A proline in a loop stands out among the otherwise helical residues of this site on an Hpt domain-containing protein from Vibrio. The binder is a 121-residue nanobody. Every structure and every effect on binding described here is a computed estimate, and none has been tested by experiment.

Target sequence: PADMQHHMATVYLETMTEDLEALKAHLHEPKHLLQTVHKIKGGLAQIGLERIHQSALLTEQLGRSDSPLYQTALERLITDLELSVNDVHHWVTQHT

Starting nanobody: QVQLQESGGGLVQAGGSLRLSCAASRSISSFSGMNWYRQPPGMQRELVATITKSGSTSYADSVKGRFTISRDRARNTVYLQMNSLKPEDTGVYYCNAMEIDWDTYTVVRYWGQGTQVTVSS

In silico complex, binder last:
Amino acid sequence: PADMQHHMATVYLETMTEDLEALKAHLHEPKHLLQTVHKIKGGLAQIGLERIHQSALLTEQLGRSDSPLYQTALERLITDLELSVNDVHHWVTQHT
Amino acid sequence: QVQLQESGGGLVQAGGSLRLSCAASRSISSFSGMNWYRQPPGMQRELVATITKSGSTSYADSVKGRFTISRDRARNTVYLQMNSLKPEDTGVYYCNAMEIDWDTYTVVRYWGQGTQVTVSS
């Protein structure tokens, strides 16, 4: 329902903005970001952003395995999250 | 549809040097990482050296200080400079490239055919 979508979008903006800034601030120390990636993955599942949720899942798997691909996946996730936050923010302001 | 072709292997005396090349059929800037592996006779394939998209490198302990991985983006080629070679370095050396398939969220690996390195005592 529309009321639930608006509520979920608002919660997404509040929590994801903080987590996204943590990713960006500590990208130089990616091993310390596994808990943050896990949290982000859970939030994406709640709001139903399936493709970004899959990106976060892959990122977490690569980080846990100490893969040389982890940094690449983190950078993509940050980009995807930035775009999603902007899109959701725009949606919320137009559906008030 | 990525092809990797190794070259530069051969027979060399202990203490000698070889430079391996791995030519790629696609821009190496598009891969998330490129690696050299080796398979000693009768043993499992093992990672030797890695170069990431950003240019960071790492090495197996057994080759640190003796081997150097590098790349030439203009030639789409990754190199392994092997100095101070030992008989234990004998094996088939494989080039490997890795990327993420963002349509399926999977890691895709490409392998070359391998080049033989034999270090005699």

Numbering is sequential along each chain and follows no antibody scheme. At the start, the binder's CDR3 loop lies along the target's helices, reaching from Arg51 to Leu69, while CDR1 and CDR2 meet the area around Pro68. Each trial mutates the baseline, meaning the best design so far.

## Trial 1: Position 32

What happens when S32Y puts a large ring into CDR1?

Predicted binding is reduced. The binder's Ser32 rests against the target's Leu69 and Thr72, whereas the tyrosine variant has no reliable bound pose. The ring may be too bulky for this spot. The baseline stays.

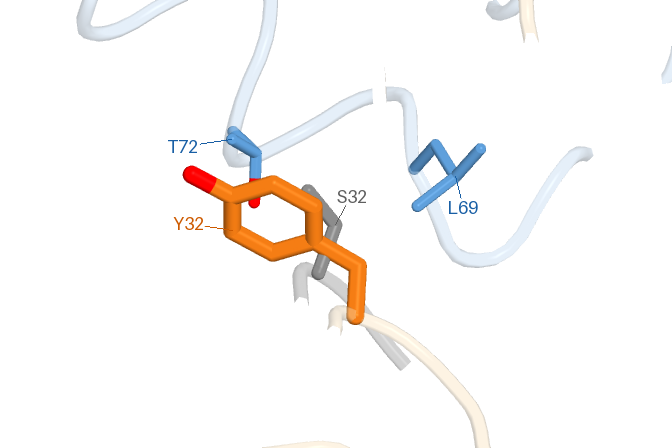
S32Y beside the target's Leu69 and Thr72, with the old side chain in gray, the new one in orange and target residues in blue. Dashes in these pictures mark polar contacts in a single prediction; a bond that most other predictions lack is treated as absent in the text.

## Trial 2: Positions 102 and 103

How does CDR3 respond to W102F with D103Y?

The variant is predicted to bind more weakly and is dropped. The binder's Trp102 lies against the target's Ala73 and Arg76 and makes a backbone hydrogen bond to Arg51, which Asp103 only grazes. The variant's placement is uncertain, and either the smaller ring or the lost negative charge could be responsible.

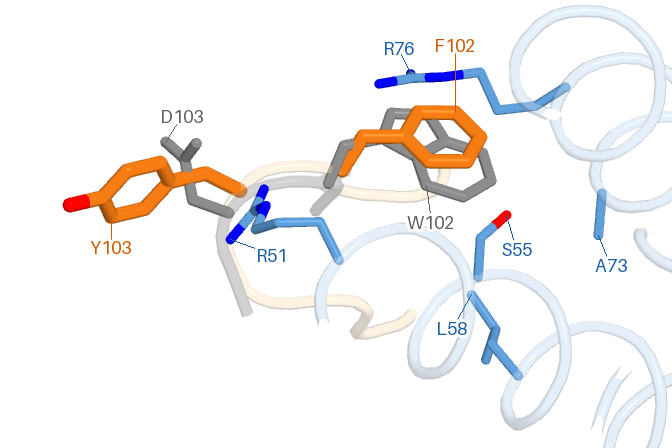
W102F and D103Y near the target's Arg51, Ala73 and Arg76.

## Trial 3: Positions 102 and 105

What follows when W102Q and Y105L replace aromatic side chains in CDR3?

Predicted binding is greatly reduced, so the baseline holds. The binder's Tyr105 covers the target's Arg51, Gln54 and Ser55 and hydrogen-bonds to Arg51, including its backbone. Without this ring and Trp102, no dependable pose emerges. Glutamine and leucine probably offer too little flat surface, though their effects cannot be separated here.

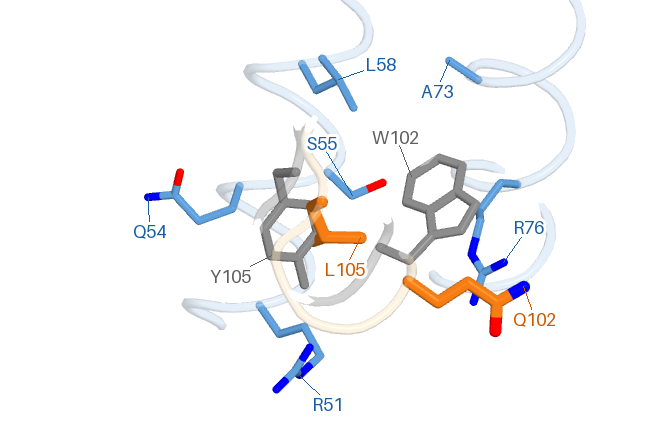
W102Q and Y105L with the target's Arg51, Gln54, Ser55 and Arg76.

## Trial 4: Positions 33 and 100

What do G33S in CDR1 and I100Q in CDR3 do together?

They are predicted to impair binding severely and are discarded. The binder's Gly33 only brushes the target's Leu69, but Ile100 nestles among Leu58, Leu69 and Ala73. The variant cannot be placed with confidence. A polar amide in that nonpolar patch is a likely cause, although the serine may contribute.

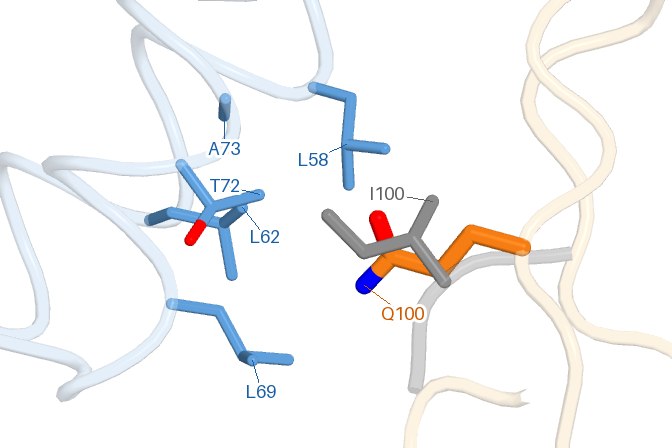
I100Q with the target's Leu58, Leu69 and Ala73.

## Trial 5: Positions 102 and 105

What is the effect of exchanging aromatic rings through W102Y and Y105F?

Predicted binding is improved, and both mutations enter the baseline. The binder's Tyr102 keeps the backbone hydrogen bond to the target's Arg51 and the contact with Arg76, but leaves Ala73. Phe105 still covers Arg51, Gln54 and Ser55, without tyrosine's hydrogen bonds.

Elsewhere, the binder's Asn35 and Leu47 reach the target's Pro68, Ser32 gains a backbone hydrogen bond to Thr72 while leaving Leu69, and Ile100 loses Leu58. The pair may let the nanobody settle differently, and neither mutation can take the credit alone.

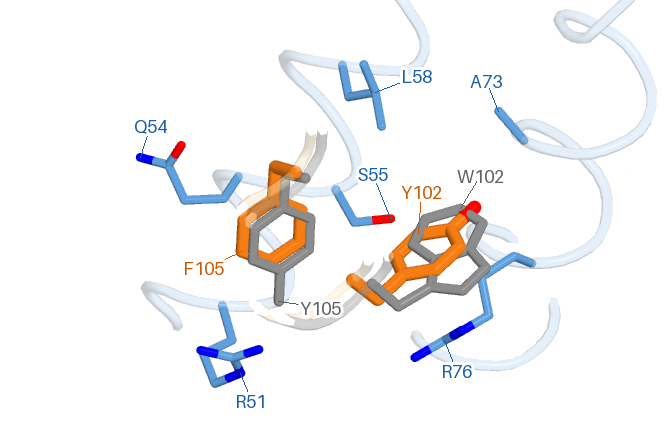
W102Y and Y105F with the target's Arg51, Gln54, Ser55 and Arg76.

## Trial 6: Position 105

How does a smaller, more polar ring fare in F105H?

This design is predicted to bind more weakly, so Phe105 stays. Histidine hydrogen-bonds to the backbone of the target's Arg51 and keeps Gln54 and Ser55, but no longer packs against Arg51. Hydrogen bonds from the binder's Tyr102 to Arg51 and from its Ser54 to the target's Glu75 also disappear. Broad ring contact seems worth more here than an added polar bond.

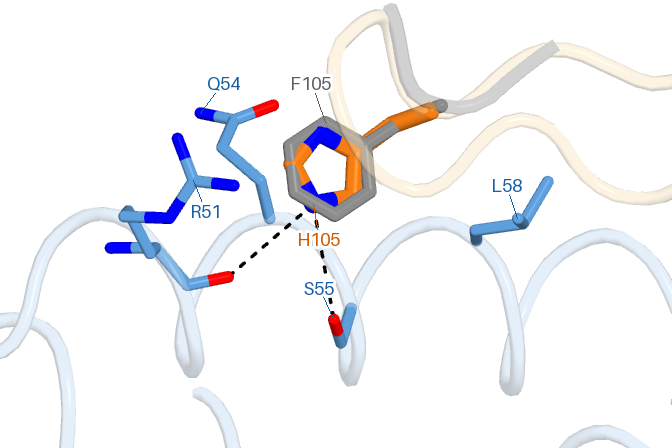
F105H with the target's Arg51, Gln54 and Ser55.

## Trial 7: Position 103

What does D103A do by removing a charge from CDR3?

It is predicted to impair binding and is not kept. In this baseline the binder's Asp103 forms a salt bridge with the target's Arg51, which alanine scarcely reaches. The binder's Asn35 and Leu47 also lose Pro68, and its Ser54 loses Glu75. The charge pair may help hold the whole nanobody in position.

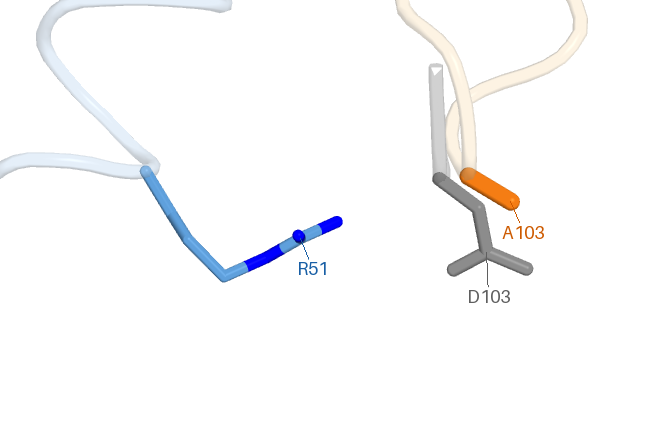
D103A beside the target's Arg51.

## Trial 8: Position 109

What comes of R109Q, near the end of CDR3?

Predicted binding is improved, and Gln109 joins the baseline. Neither the old arginine nor the new glutamine makes lasting contact with the target, so the contacts do not explain the gain.

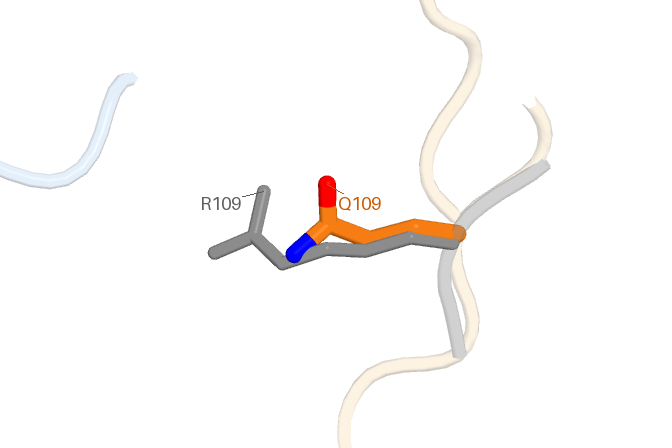
R109Q, with no target residue close enough to be drawn.

## Trial 9: Positions 102 and 105

What if Y102F and F105Y move a hydroxyl from one ring to the other?

The variant is predicted to bind far more weakly and is set aside. In the baseline, the binder's Tyr102 lies against the target's Arg76, and Phe105 against Arg51, Gln54 and Ser55. The swap leaves no trustworthy pose. Since the starting design accommodates Tyr105, and Trial 2 also loses its pose with Phe102, suspicion falls on position 102, though neither trial isolates it.

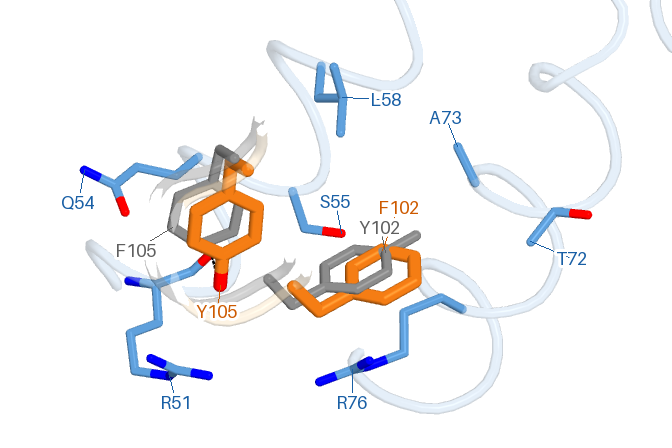
Y102F and F105Y with the target's Arg51, Gln54, Ser55 and Arg76.

## Trial 10: Position 100

How does the design respond to the positive charge of I100R?

Predicted binding is sharply reduced, and Ile100 remains. The isoleucine packs against the target's Leu69, while the arginine variant has no convincing pose. A long, charged side chain probably suits this nonpolar patch poorly, especially with the target's Arg76 nearby. That reading also fits the glutamine in Trial 4.

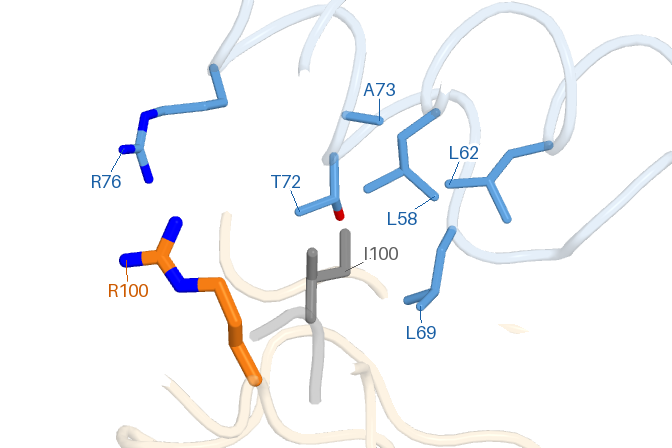
I100R laid onto the earlier design's pose, with the target's Leu58, Leu69, Ala73 and Arg76.

## Trial 11: Position 105

What happens when F105L trades a ring for a branched nonpolar side chain?

The mutation is predicted to impair binding greatly, leaving the baseline as it is. Of the target's Arg51, Gln54 and Ser55, leucine holds only Gln54, and the binder's Tyr102 loses its backbone hydrogen bond to Arg51. A new contact between the binder's Thr52 and the target's Gln71 does not compensate. Together with the histidine result, this suggests that the site needs a broad aromatic face.

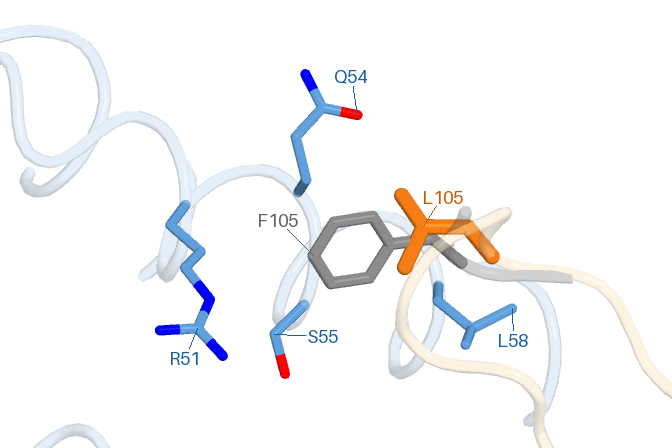
F105L with the target's Arg51, Gln54 and Ser55.

## Trial 12: Positions 33 and 99

What results from G33L in CDR1 with E99N in CDR3?

The design is predicted to bind more tightly and becomes the baseline. Where glycine hardly met the target, Leu33 packs against Pro68 and Leu69. Asn99 just brushes Leu69, whereas the glutamate had no stable contact. The binder's Ile100 regains Leu58 and Ala73, while Asn35 and Thr50 lose their packing against Pro68. Leucine plausibly fills a nonpolar gap, but neither mutation is tested alone.

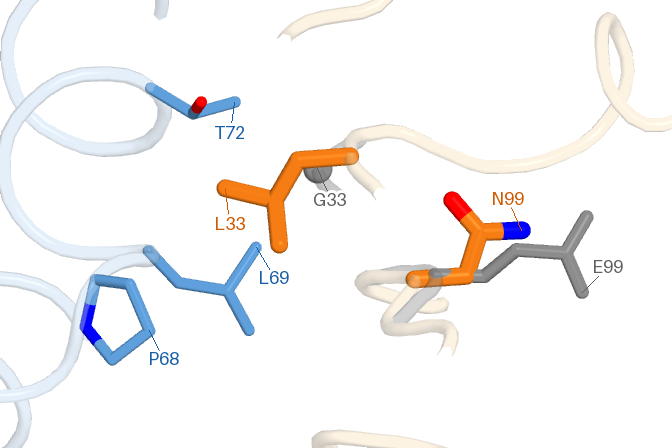
G33L and E99N with the target's Pro68, Leu69 and Thr72.

## Trial 13: Positions 102 and 105

How do the more polar side chains of Y102H and F105Q fare?

Predicted binding is much reduced, and the pair is dropped. The baseline's rings cover the target's Arg76 and the surface formed by Arg51, Gln54 and Ser55, but the variant finds no reliable pose. Lost ring surface is a likely reason, as in Trial 3.

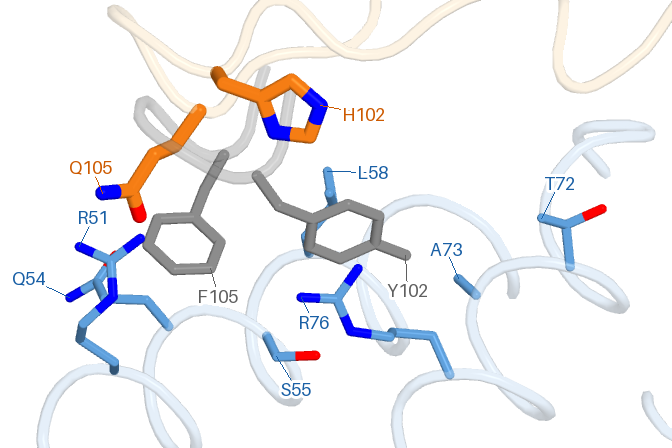
Y102H and F105Q laid onto the earlier design's pose, with the target's Arg51, Gln54, Ser55 and Arg76.

## Trial 14: Positions 32 and 35

What do S32P and N35A do to CDR1?

They are predicted to impair binding and are not carried forward. The binder's Pro32 packs against the target's Leu69 and Thr72, which serine now only grazes. However, Ala35 gives up asparagine's light touch on Pro68, and the binder's Leu47 loses Pro68 too. That loss, or proline's constraint on the loop, may outweigh the new packing.

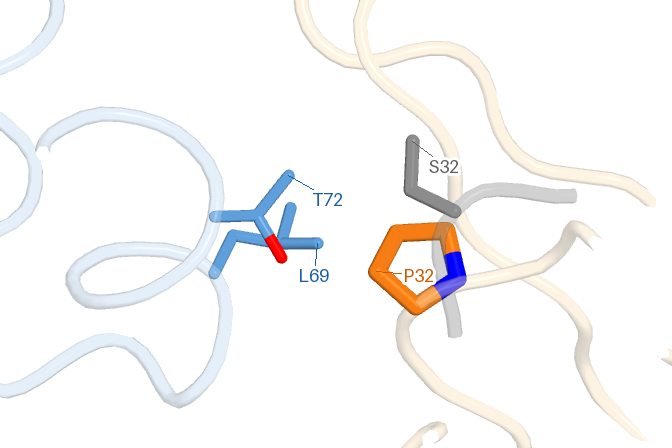
S32P with the target's Leu69 and Thr72.

## Trial 15: Positions 98 and 102

What happens when M98E accompanies Y102W, a return to tryptophan?

This variant is predicted to bind more weakly, so the baseline stands. Trp102 keeps tyrosine's contacts and adds the target's Ala73. The binder's Met98 packs against Pro68 and Leu69, but glutamate merely skims Leu69. Leu47 also loses Pro68, and Ile100 loses Ala73. A charge on this nonpolar surface is the likelier problem, though the tryptophan may share the blame.

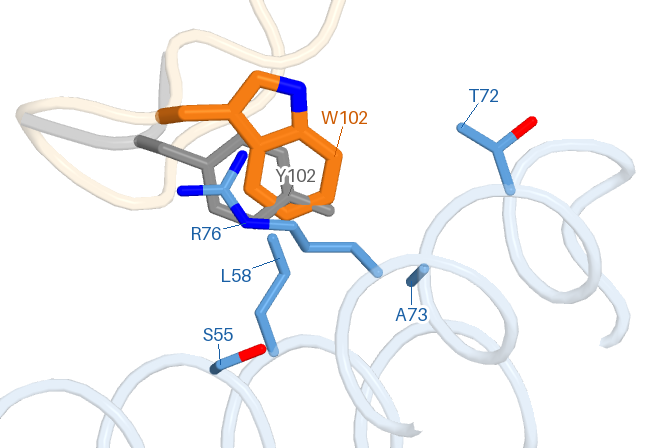
Y102W with the target's Ala73 and Arg76.

## Trial 16: Positions 99 and 103

What is the effect of N99V with D103E in CDR3?

Predicted binding is essentially unchanged, and the baseline is retained. Val99 gives up asparagine's faint contact with the target's Leu69, and the binder's Ile100 loses Leu58. Glu103 only grazes Arg51, as aspartate does in this baseline. Keeping the negative charge may be why this replacement is tolerated.

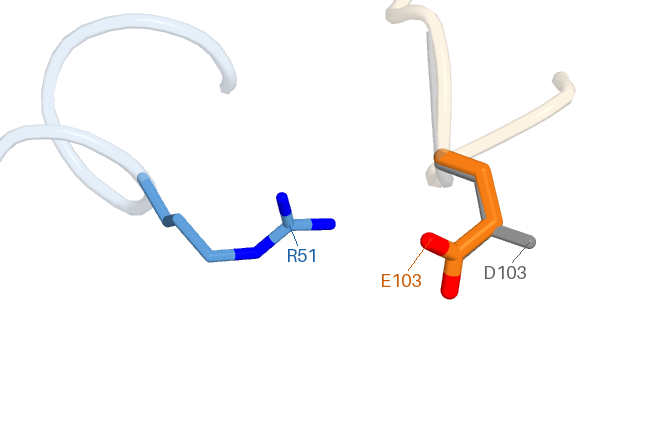
D103E beside the target's Arg51.

## The resulting design

The best design comes from Trial 12 and carries G33L, E99N, W102Y, Y105F and R109Q. It is predicted to bind far more tightly than the starting nanobody, with moderate confidence in the modeled interface.

Final sequence: QVQLQESGGGLVQAGGSLRLSCAASRSISSFSLMNWYRQPPGMQRELVATITKSGSTSYADSVKGRFTISRDRARNTVYLQMNSLKPEDTGVYYCNAMNIDYDTFTVVQYWGQGTQVTVSS

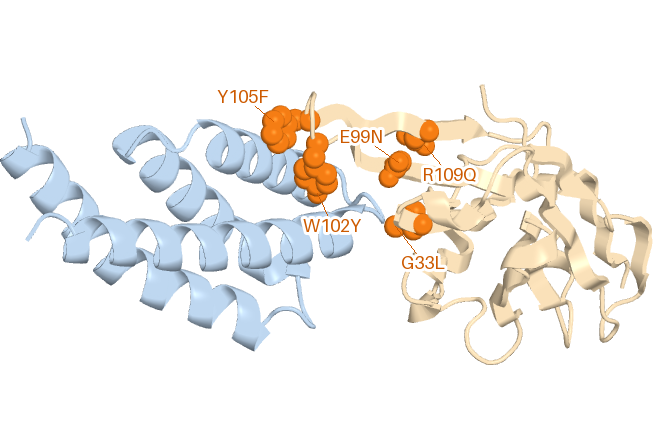
The final complex, with the target in pale blue, the binder in pale orange and side chains that differ from the start as orange spheres.

## What this target wants

The predictions favor nonpolar side chains around the target's Pro68 and Leu69. The binder's Leu33 and Met98 cover both, framework Leu47 meets Pro68, Val107 meets Leu69, and Ile100 extends the patch to Leu58 and Ala73. Polar or charged replacements at 100 fare badly, as does the design with glutamate at 98.

Along the helices, the predictions favor Phe105 across the target's Arg51, Gln54 and Ser55, paired with Tyr102, which lies against Arg76 and hydrogen-bonds to Arg51 through its backbone. An acidic residue at 103 appears useful near Arg51, and glutamine is preferred to arginine at 109 for reasons the contacts leave open.

The models argue against tyrosine at 32 and against smaller or nonaromatic side chains at 105. Phenylalanine, histidine and glutamine at 102 also look best avoided, although each is tested only alongside another mutation.